# Substitutions in a minibinder against glucose 1-dehydrogenase

The target was glucose 1-dehydrogenase from the Terrabacteria group, possibly just one domain of it: MTRALAAEWAKYGITVNAIGPGFFDSEMTHASVNTPEFQQYVKMSCPMGRIGKEGELNPALLFLAAKESSYVTGQTIYVDGGWTSI

The starting design was a 93-residue minibinder: SPPSKAALRFAKILVKNMPLRNIVTYVQFIALNELPKLSDKQIIELFKVFMKRLKKLFGGKPPKSLKRYIYKVFKKFLSPKSAKKLEKVLDQN

Structure prediction before any mutation:
Amino acid sequence: MTRALAAEWAKYGITVNAIGPGFFDSEMTHASVNTPEFQQYVKMSCPMGRIGKEGELNPALLFLAAKESSYVTGQTIYVDGGWTSI
Amino acid sequence: SPPSKAALRFAKILVKNMPLRNIVTYVQFIALNELPKLSDKQIIELFKVFMKRLKKLFGGKPPKSLKRYIYKVFKKFLSPKSAKKLEKVLDQN
Repeated sequence: MTRALAAEWAKYGITVNAIGPGFFDSEMTHASVNTPEFQQYVKMSCPMGRIGKEGELNPALLFLAAKESSYVTGQTIYVDGGWTSI
Repeated sequence: SPPSKAALRFAKILVKNMPLRNIVTYVQFIALNELPKLSDKQIIELFKVFMKRLKKLFGGKPPKSLKRYIYKVFKKFLSPKSAKKLEKVLDQN
């Protein structure tokens, strides 16, 4: 999807990238990610041993939005504490 | 609620200042950070602001595929009833 849309919309001057979030505490996920069972699972399975904090997705979004990132298209940036590296 | 009103106001500012190149990035940011805080009514309101911004950026009708992409993203945060309302807004824009 990301690569295909990047190719299709390049003619409009639109870059298309994706962010692959790990587990993050949010209003939608709060009850699920704050159980002791889930937290222990994260400590054992995530290389950084924690879920993402509020705001930790923002730097990737800012990088992709930056004027100087105009040649970056069709890419996925994973903000997941190393989860997809294992 | 007061947090959802602030989130809507901030999201509207983002959309109104969104440059053409970064439409997809802004959609993704809003979907990750702001849409979860909004009611169905507020999501539909924001979508209308989005459609108006697209018309301005393209100087007329934006690509149908781009409008449908944004619709599909917003629809994920809505009840089925509200998704039908969103589809009518898409069809009118």

The site combined a target helix bearing W9, a loop running through I14, T15, V16 and N17, and a hydrophobic helical patch formed by L57, L61, L64 and A65. The starting binder met it with the loop at positions 20 to 22 and its second helix, while its fourth helix lay against target W9. All structures and binding effects described here were computed, not measured.

## Round 1: P to E at position 3, N to V at position 22

Binder P3, in the first helix, had no steady target contact. N22, in the loop, rested on target A65 and hydrogen-bonded to its backbone. Predicted binding improved, and both substitutions were kept.

The binder shifted, and E3 hydrogen-bonded to the backbone of target E27 despite their like charges. V22 stayed on target A65, binder L14 reached target L61, and binder Q28 lost its bond to target N17. Valine plausibly suited the nonpolar patch, but either substitution could have supplied the gain.

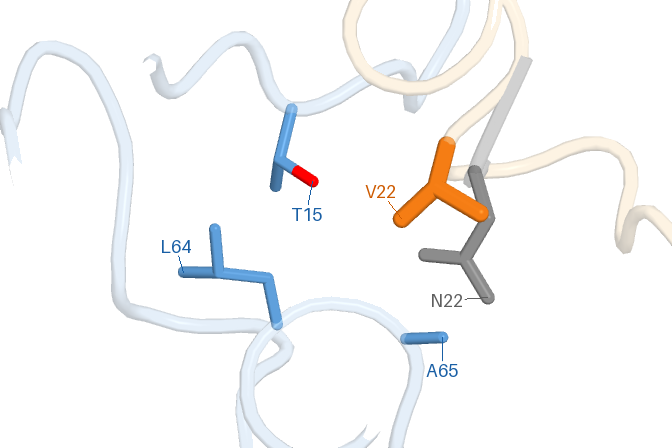
N to V at position 22, with the old side chain gray, the new one orange, and target T15, L64 and A65 blue. Only one of the repeated predictions is pictured each time, with dashes for its possible hydrogen bonds; the discussion ignores those that don't recur across predictions.

## Round 2: L to D at position 32

In the shifted complex, L32 of the binder's second helix lay against target P21. Aspartate improved predicted binding and was carried forward. It made no steady target contact, so the contacts did not explain the gain.

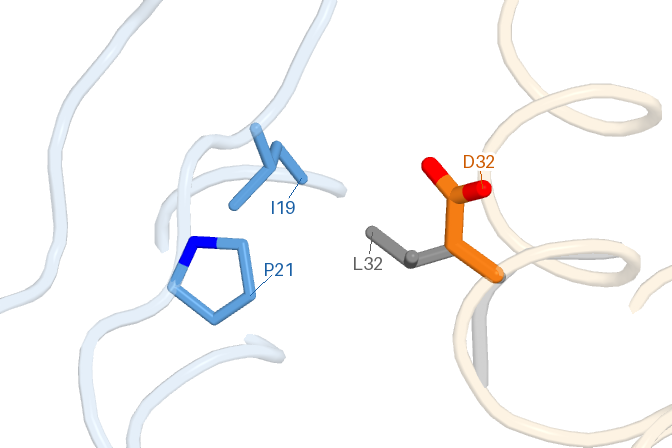
L to D at position 32, with target I19 and P21.

## Round 3: R to S at position 21, P to G at position 36

Binder R21 paired backbone to backbone with target T15. It also touched target S70 and made further hydrogen bonds to T15 and the backbone of L64, A65 and A66. Binder P36 only grazed target M28. Predicted binding was essentially unchanged, and neither substitution was kept.

Serine preserved the backbone pairing, and glycine still grazed M28. This suggested that the main chain at position 21 mattered more than arginine's long reach.

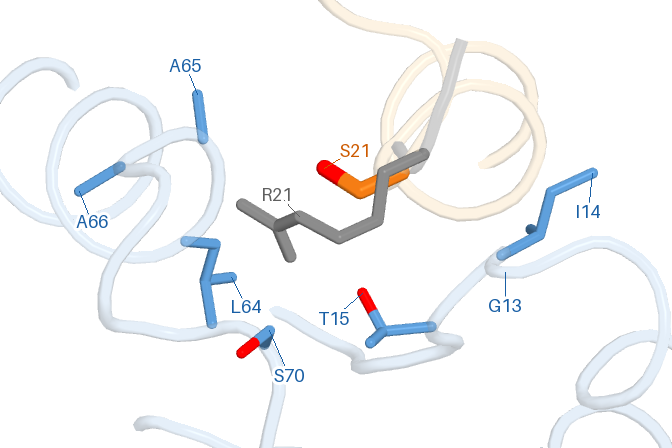
R to S at position 21, with target T15, L64, A65 and S70.

## Round 4: P to N at position 2, R to V at position 21

Binder P2 had no lasting contact, whereas R21 bridged target T15 and the backbone around A65. The pair sharply reduced predicted binding and was dropped.

No reliable binding arrangement emerged. Valine branches close to the backbone and may have disturbed the pairing with T15, although its effect was not isolated.

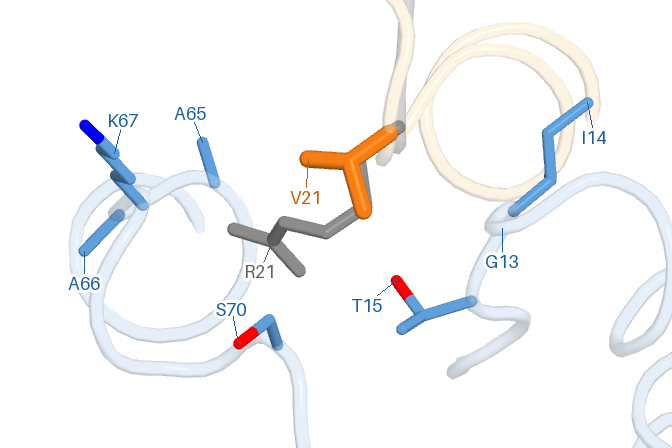
R to V at position 21, with target T15, A65 and S70.

## Round 5: F to Y at position 29

F29, in the binder's second helix, sat against target I19, L57 and L61. With tyrosine, predicted binding improved, giving a new best design so far.

The ring kept all three hydrophobic partners. Elsewhere, binder R21 gained a backbone hydrogen bond to target T15, and binder P63 met target Y12. The hydroxyl had no evident partner, so the benefit may have come from a subtle change in fit.

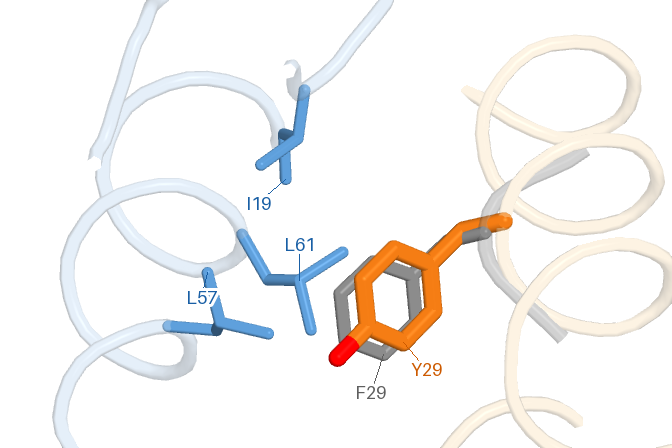
F to Y at position 29, with target I19, L57 and L61.

## Round 6: L to V at position 20

Binder loop residue L20 leaned on target I14. Valine left predicted binding about the same and was not adopted. It still reached I14, which suggested that a shorter hydrophobic side chain was sufficient.

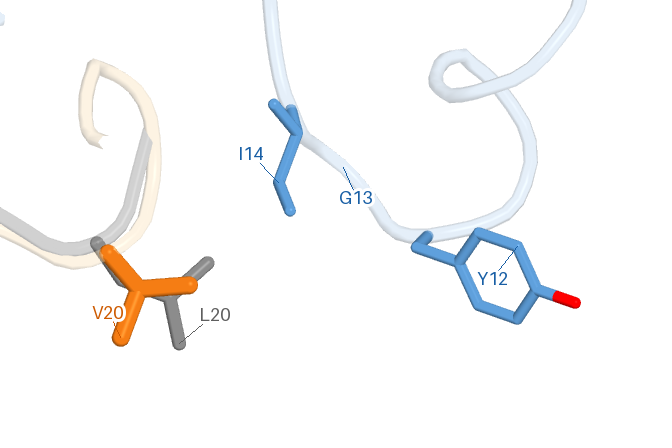
L to V at position 20, with target Y12, G13 and I14.

## Round 7: R to D at position 21, T to L at position 25

Binder R21 held target T15 and the backbone around A65, while binder T25 hydrogen-bonded to the backbone of target T15 and N17. Predicted binding was greatly reduced, and the pair was discarded.

D21 retained only its backbone bonds to T15. L25, lacking a hydroxyl, lay on target L64 and A65 instead, and the binder shifted. Losing polar contacts at both positions probably contributed, and aspartate could not replace arginine as a donor to backbone carbonyls.

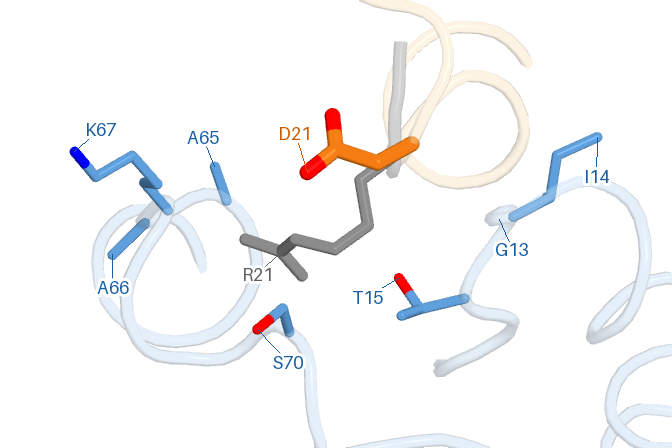
R to D at position 21, with target T15, A65 and A66.

## Round 8: F to Y at position 10, L to I at position 20

Binder F10 touched target N58, and binder L20 touched target I14. There was no appreciable change in predicted binding, so the best design so far stood.

Y10 added a hydrogen bond to N58, while I20 only brushed I14. The effects may have cancelled, or both may have been small.

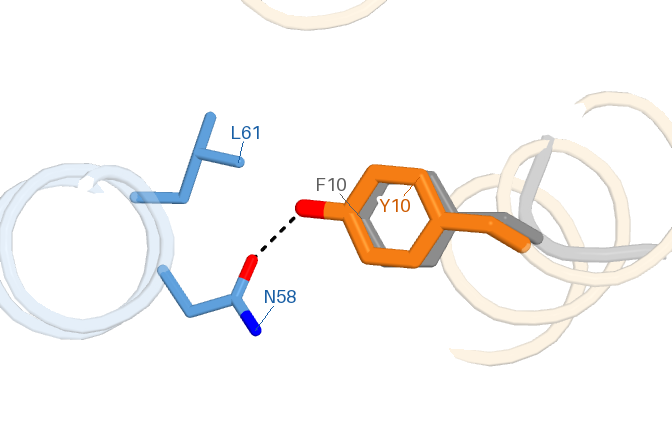
F to Y at position 10, with target N58 and L61.

## Round 9: S to L at position 1

The binder's terminal S1 made only glancing contact with target E27. Predicted binding was effectively unchanged, and serine stayed. Leucine was just as peripheral, presumably finding little to bury itself against beside a charged residue.

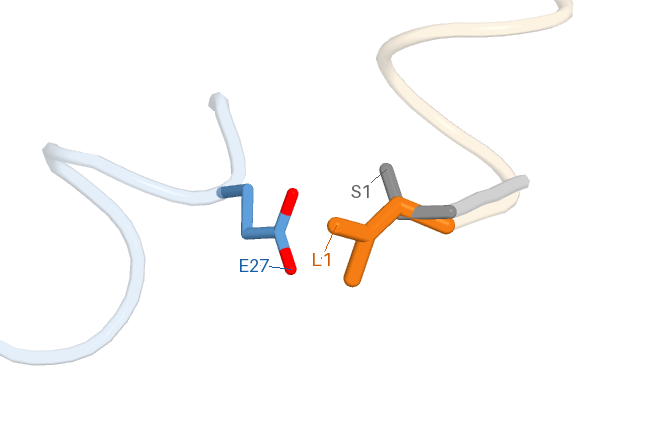
S to L at position 1, with target E27.

## Round 10: V to Y at position 22, S to R at position 65

Binder V22 rested on target A65, and binder S65, in the fourth helix, skimmed target W9 and Y12. These substitutions strongly reduced predicted binding and were not kept.

The binder could not be placed with confidence. Tyrosine may have been too large for the space beside A65, though arginine could also have interfered.

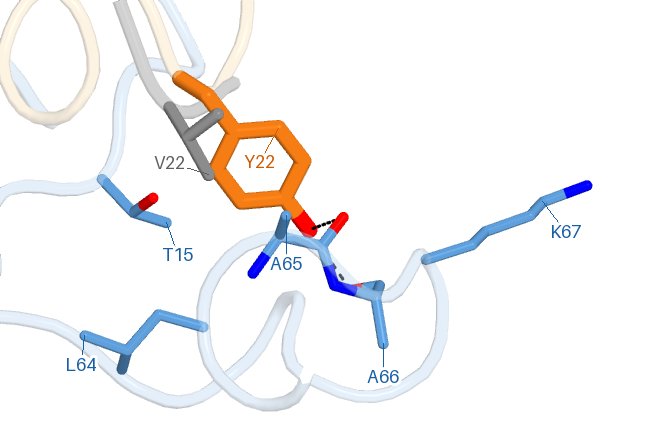
V to Y at position 22, with target L64, A65 and A66.

## Round 11: R to Y at position 21, Y to S at position 26

Binder R21 linked target T15 to the A65 region. Binder Y26 covered target L61 and A65 and hydrogen-bonded to the L61 backbone. A large reduction in predicted binding ruled the pair out.

There was no dependable complex to inspect. Serine probably gave up the ring's packing, and a rigid ring at position 21 may have crowded the loop.

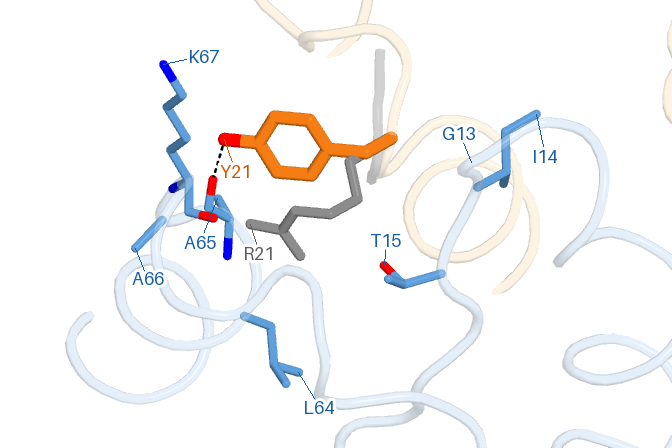
R to Y at position 21, with target T15, L64 and A65.

## Round 12: P to K at position 19, V to P at position 22

Binder P19 and V22 both contacted target A65. Predicted binding was much reduced, so both were retained.

K19 had no steady contact, while P22 still touched A65. Proline restricts the backbone and lacks an amide hydrogen, so moving it along the loop may have favored a less suitable shape.

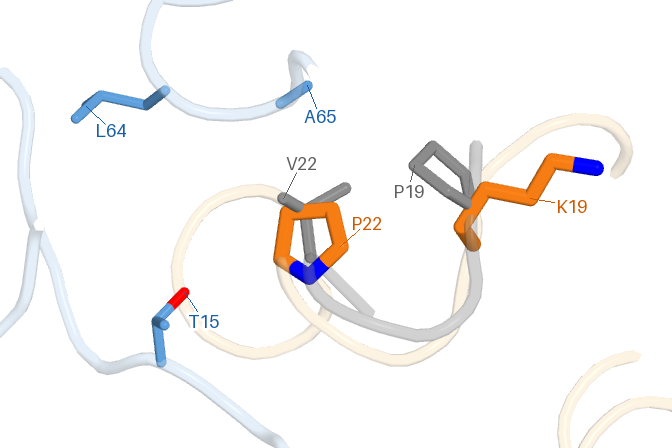
P to K at position 19 and V to P at position 22, with target T15, L64 and A65.

## Round 13: R to M at position 21, V to I at position 24

Binder R21 bonded to target T15 and the backbone around A65, and binder V24 nestled among target W9, I14 and V16. Predicted binding held roughly steady, and the pair was not carried forward.

Methionine kept the backbone pairing and lay along target T15, A65 and S70, while isoleucine kept valine's partners. Arginine's side-chain hydrogen bonds again appeared dispensable.

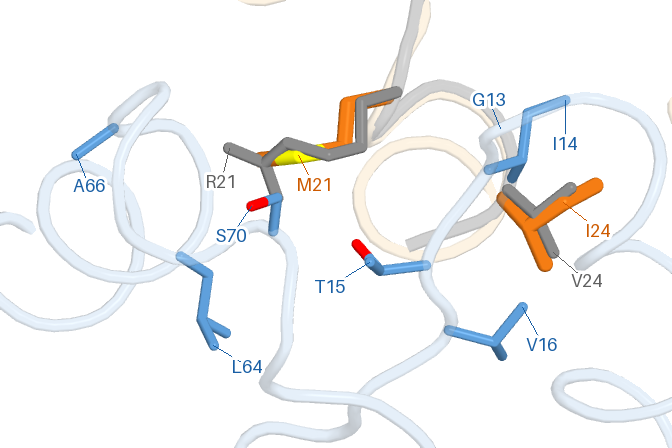
R to M at position 21 and V to I at position 24, with target I14, T15, V16 and S70.

## Round 14: V to L at position 22, S to I at position 65

Binder V22 sat on target A65, with binder S65 at the fringe of target W9 and Y12. The result was heavily reduced predicted binding, and both substitutions were dropped.

No convincing placement was found. As in round 10, both side chains had grown, so crowding was plausible but could not be assigned to either position.

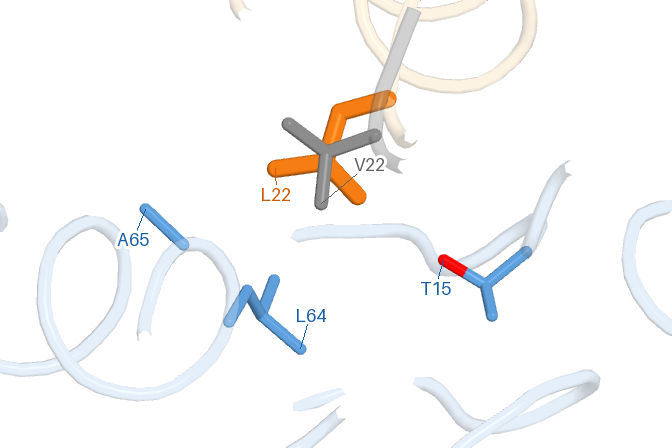
V to L at position 22, with target T15, L64 and A65.

## Round 15: K to E at position 56, F to A at position 58

Neither K56 nor F58, in the binder's third helix, had steady target contact at this stage. Together the substitutions improved predicted binding and entered the best design so far.

Neither new residue engaged the target, and binder L20 and P63 lost their contacts with target I14 and Y12, respectively. The contacts offered no explanation for the improvement.

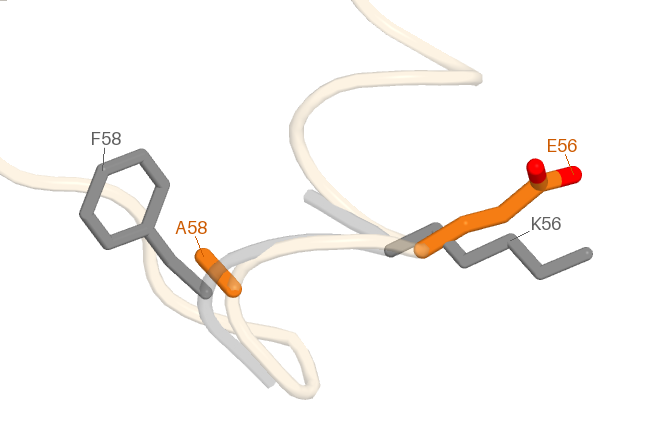
K to E at position 56 and F to A at position 58, with no target residue near enough to draw.

## Round 16: T to D at position 25

Binder T25 hydrogen-bonded to the target backbone at T15 and N17. Aspartate alone greatly reduced predicted binding and was rejected.

D25 touched target V16 and kept a bond to N17, but lost the one to T15. A hydroxyl can both donate and accept hydrogen bonds, whereas a carboxylate only accepts, and partly burying its charge was probably costly.

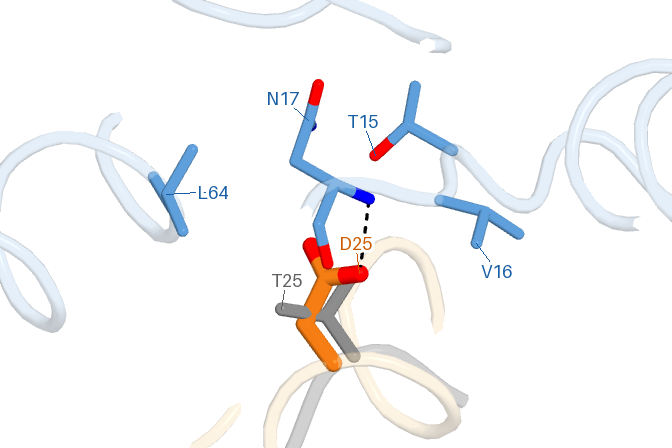
T to D at position 25, with target T15, V16 and N17.

## Round 17: F to L at position 10, T to M at position 25

Binder F10 lay against target N58, and binder T25 bridged target T15 and N17. Predicted binding was reduced by a wide margin, and neither substitution survived.

L10 lost steady contact, and M25 settled on target L61, L64 and A65. The binder shifted, pulling its E3 off target E27. As with leucine in round 7, hydrophobic packing apparently could not replace threonine's hydrogen bonds, although position 10 may have shared the blame.

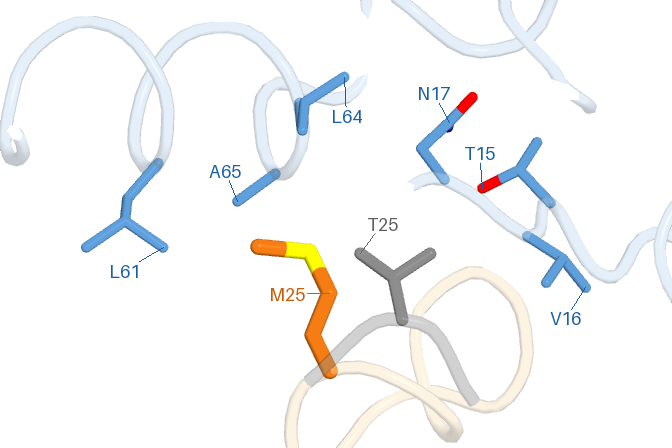
T to M at position 25, with target T15, N17, L61 and L64.

## Round 18: V to T at position 24

Binder V24 occupied the hydrophobic cluster of target W9, I14 and V16. Predicted binding was severely reduced, so valine stayed.

No trustworthy complex resulted. Threonine has nearly valine's shape but swaps a methyl for a hydroxyl, so the likely cost was placing a polar group among nonpolar neighbors.

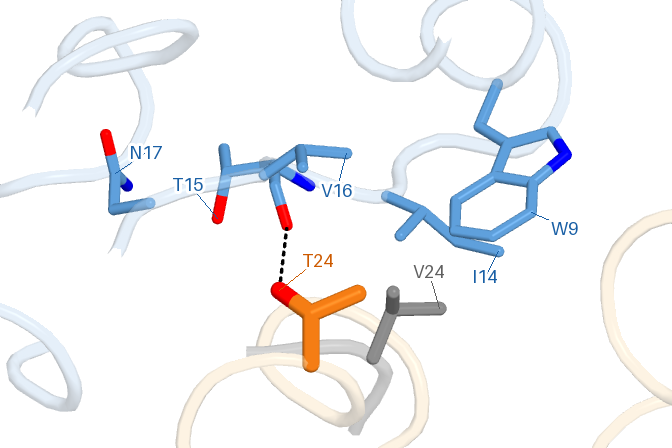
V to T at position 24, with target W9, I14 and V16.

## Round 19: V to A at position 24

The starting point was again binder V24 against target W9, I14 and V16. Alanine sharply reduced predicted binding and was not kept.

A24 reached W9 and V16 but not I14. Binder T25 and Y26 also lost their bonds to the backbone of target T15 and L61, respectively. An underfilled pocket seemed to have unsettled the neighboring contacts.

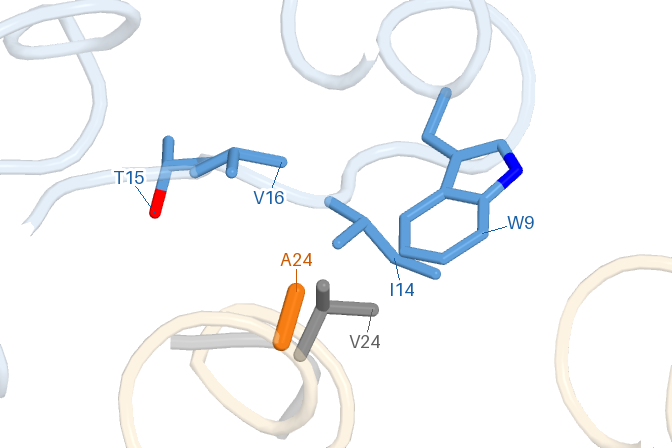
V to A at position 24, with target W9, I14 and V16.

## The final design and what the predictions favored

The best design overall came from round 15: SPESKAALRFAKILVKNMPLRVIVTYVQYIADNELPKLSDKQIIELFKVFMKRLKELAGGKPPKSLKRYIYKVFKKFLSPKSAKKLEKVLDQN

It carried E3, V22, Y29, D32, E56 and A58. Its predicted binding was greatly improved over the start, and its interface was modelled with confidence.

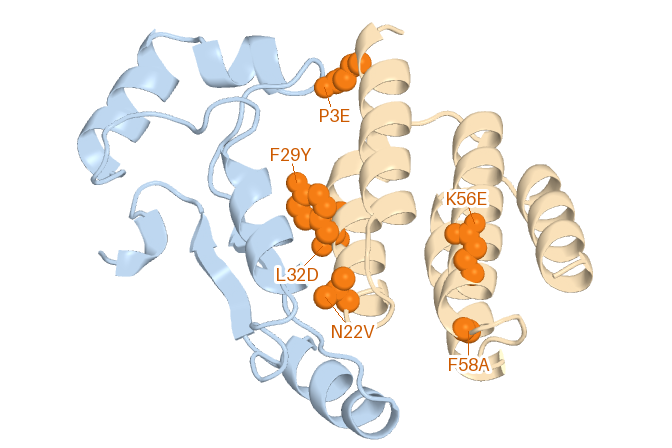
The final complex, with the target pale blue, the binder pale orange, and side chains that differ from the start as orange spheres.

The predictions favored an interface built on binder positions 19 to 29. The clearest preferences were a branched hydrophobic residue at 24, valine or isoleucine, against target W9, I14 and V16, and threonine at 25 to bond with the backbone of target T15 and N17. Position 21 paired its backbone with target T15, and designs with arginine, serine or methionine there fared alike.

On the target's helical patch, the favored binder had P19 and V22 against A65, Y26 against L61, and tyrosine rather than phenylalanine at 29 spanning L57, L61 and nearby I19. Around this core, binder E3, F10 and L14 met target E27, N58 and L61, respectively, while binder L66 and Y69 covered target W9.

The predictions argued most directly against a smaller or polar residue at 24 and aspartate at 25. On the weaker evidence of paired substitutions, they also disfavored long hydrophobic residues at 25, valine, aspartate or tyrosine at 21, bulky residues or proline at 22, larger residues at 65, and the loss of binder P19 or Y26.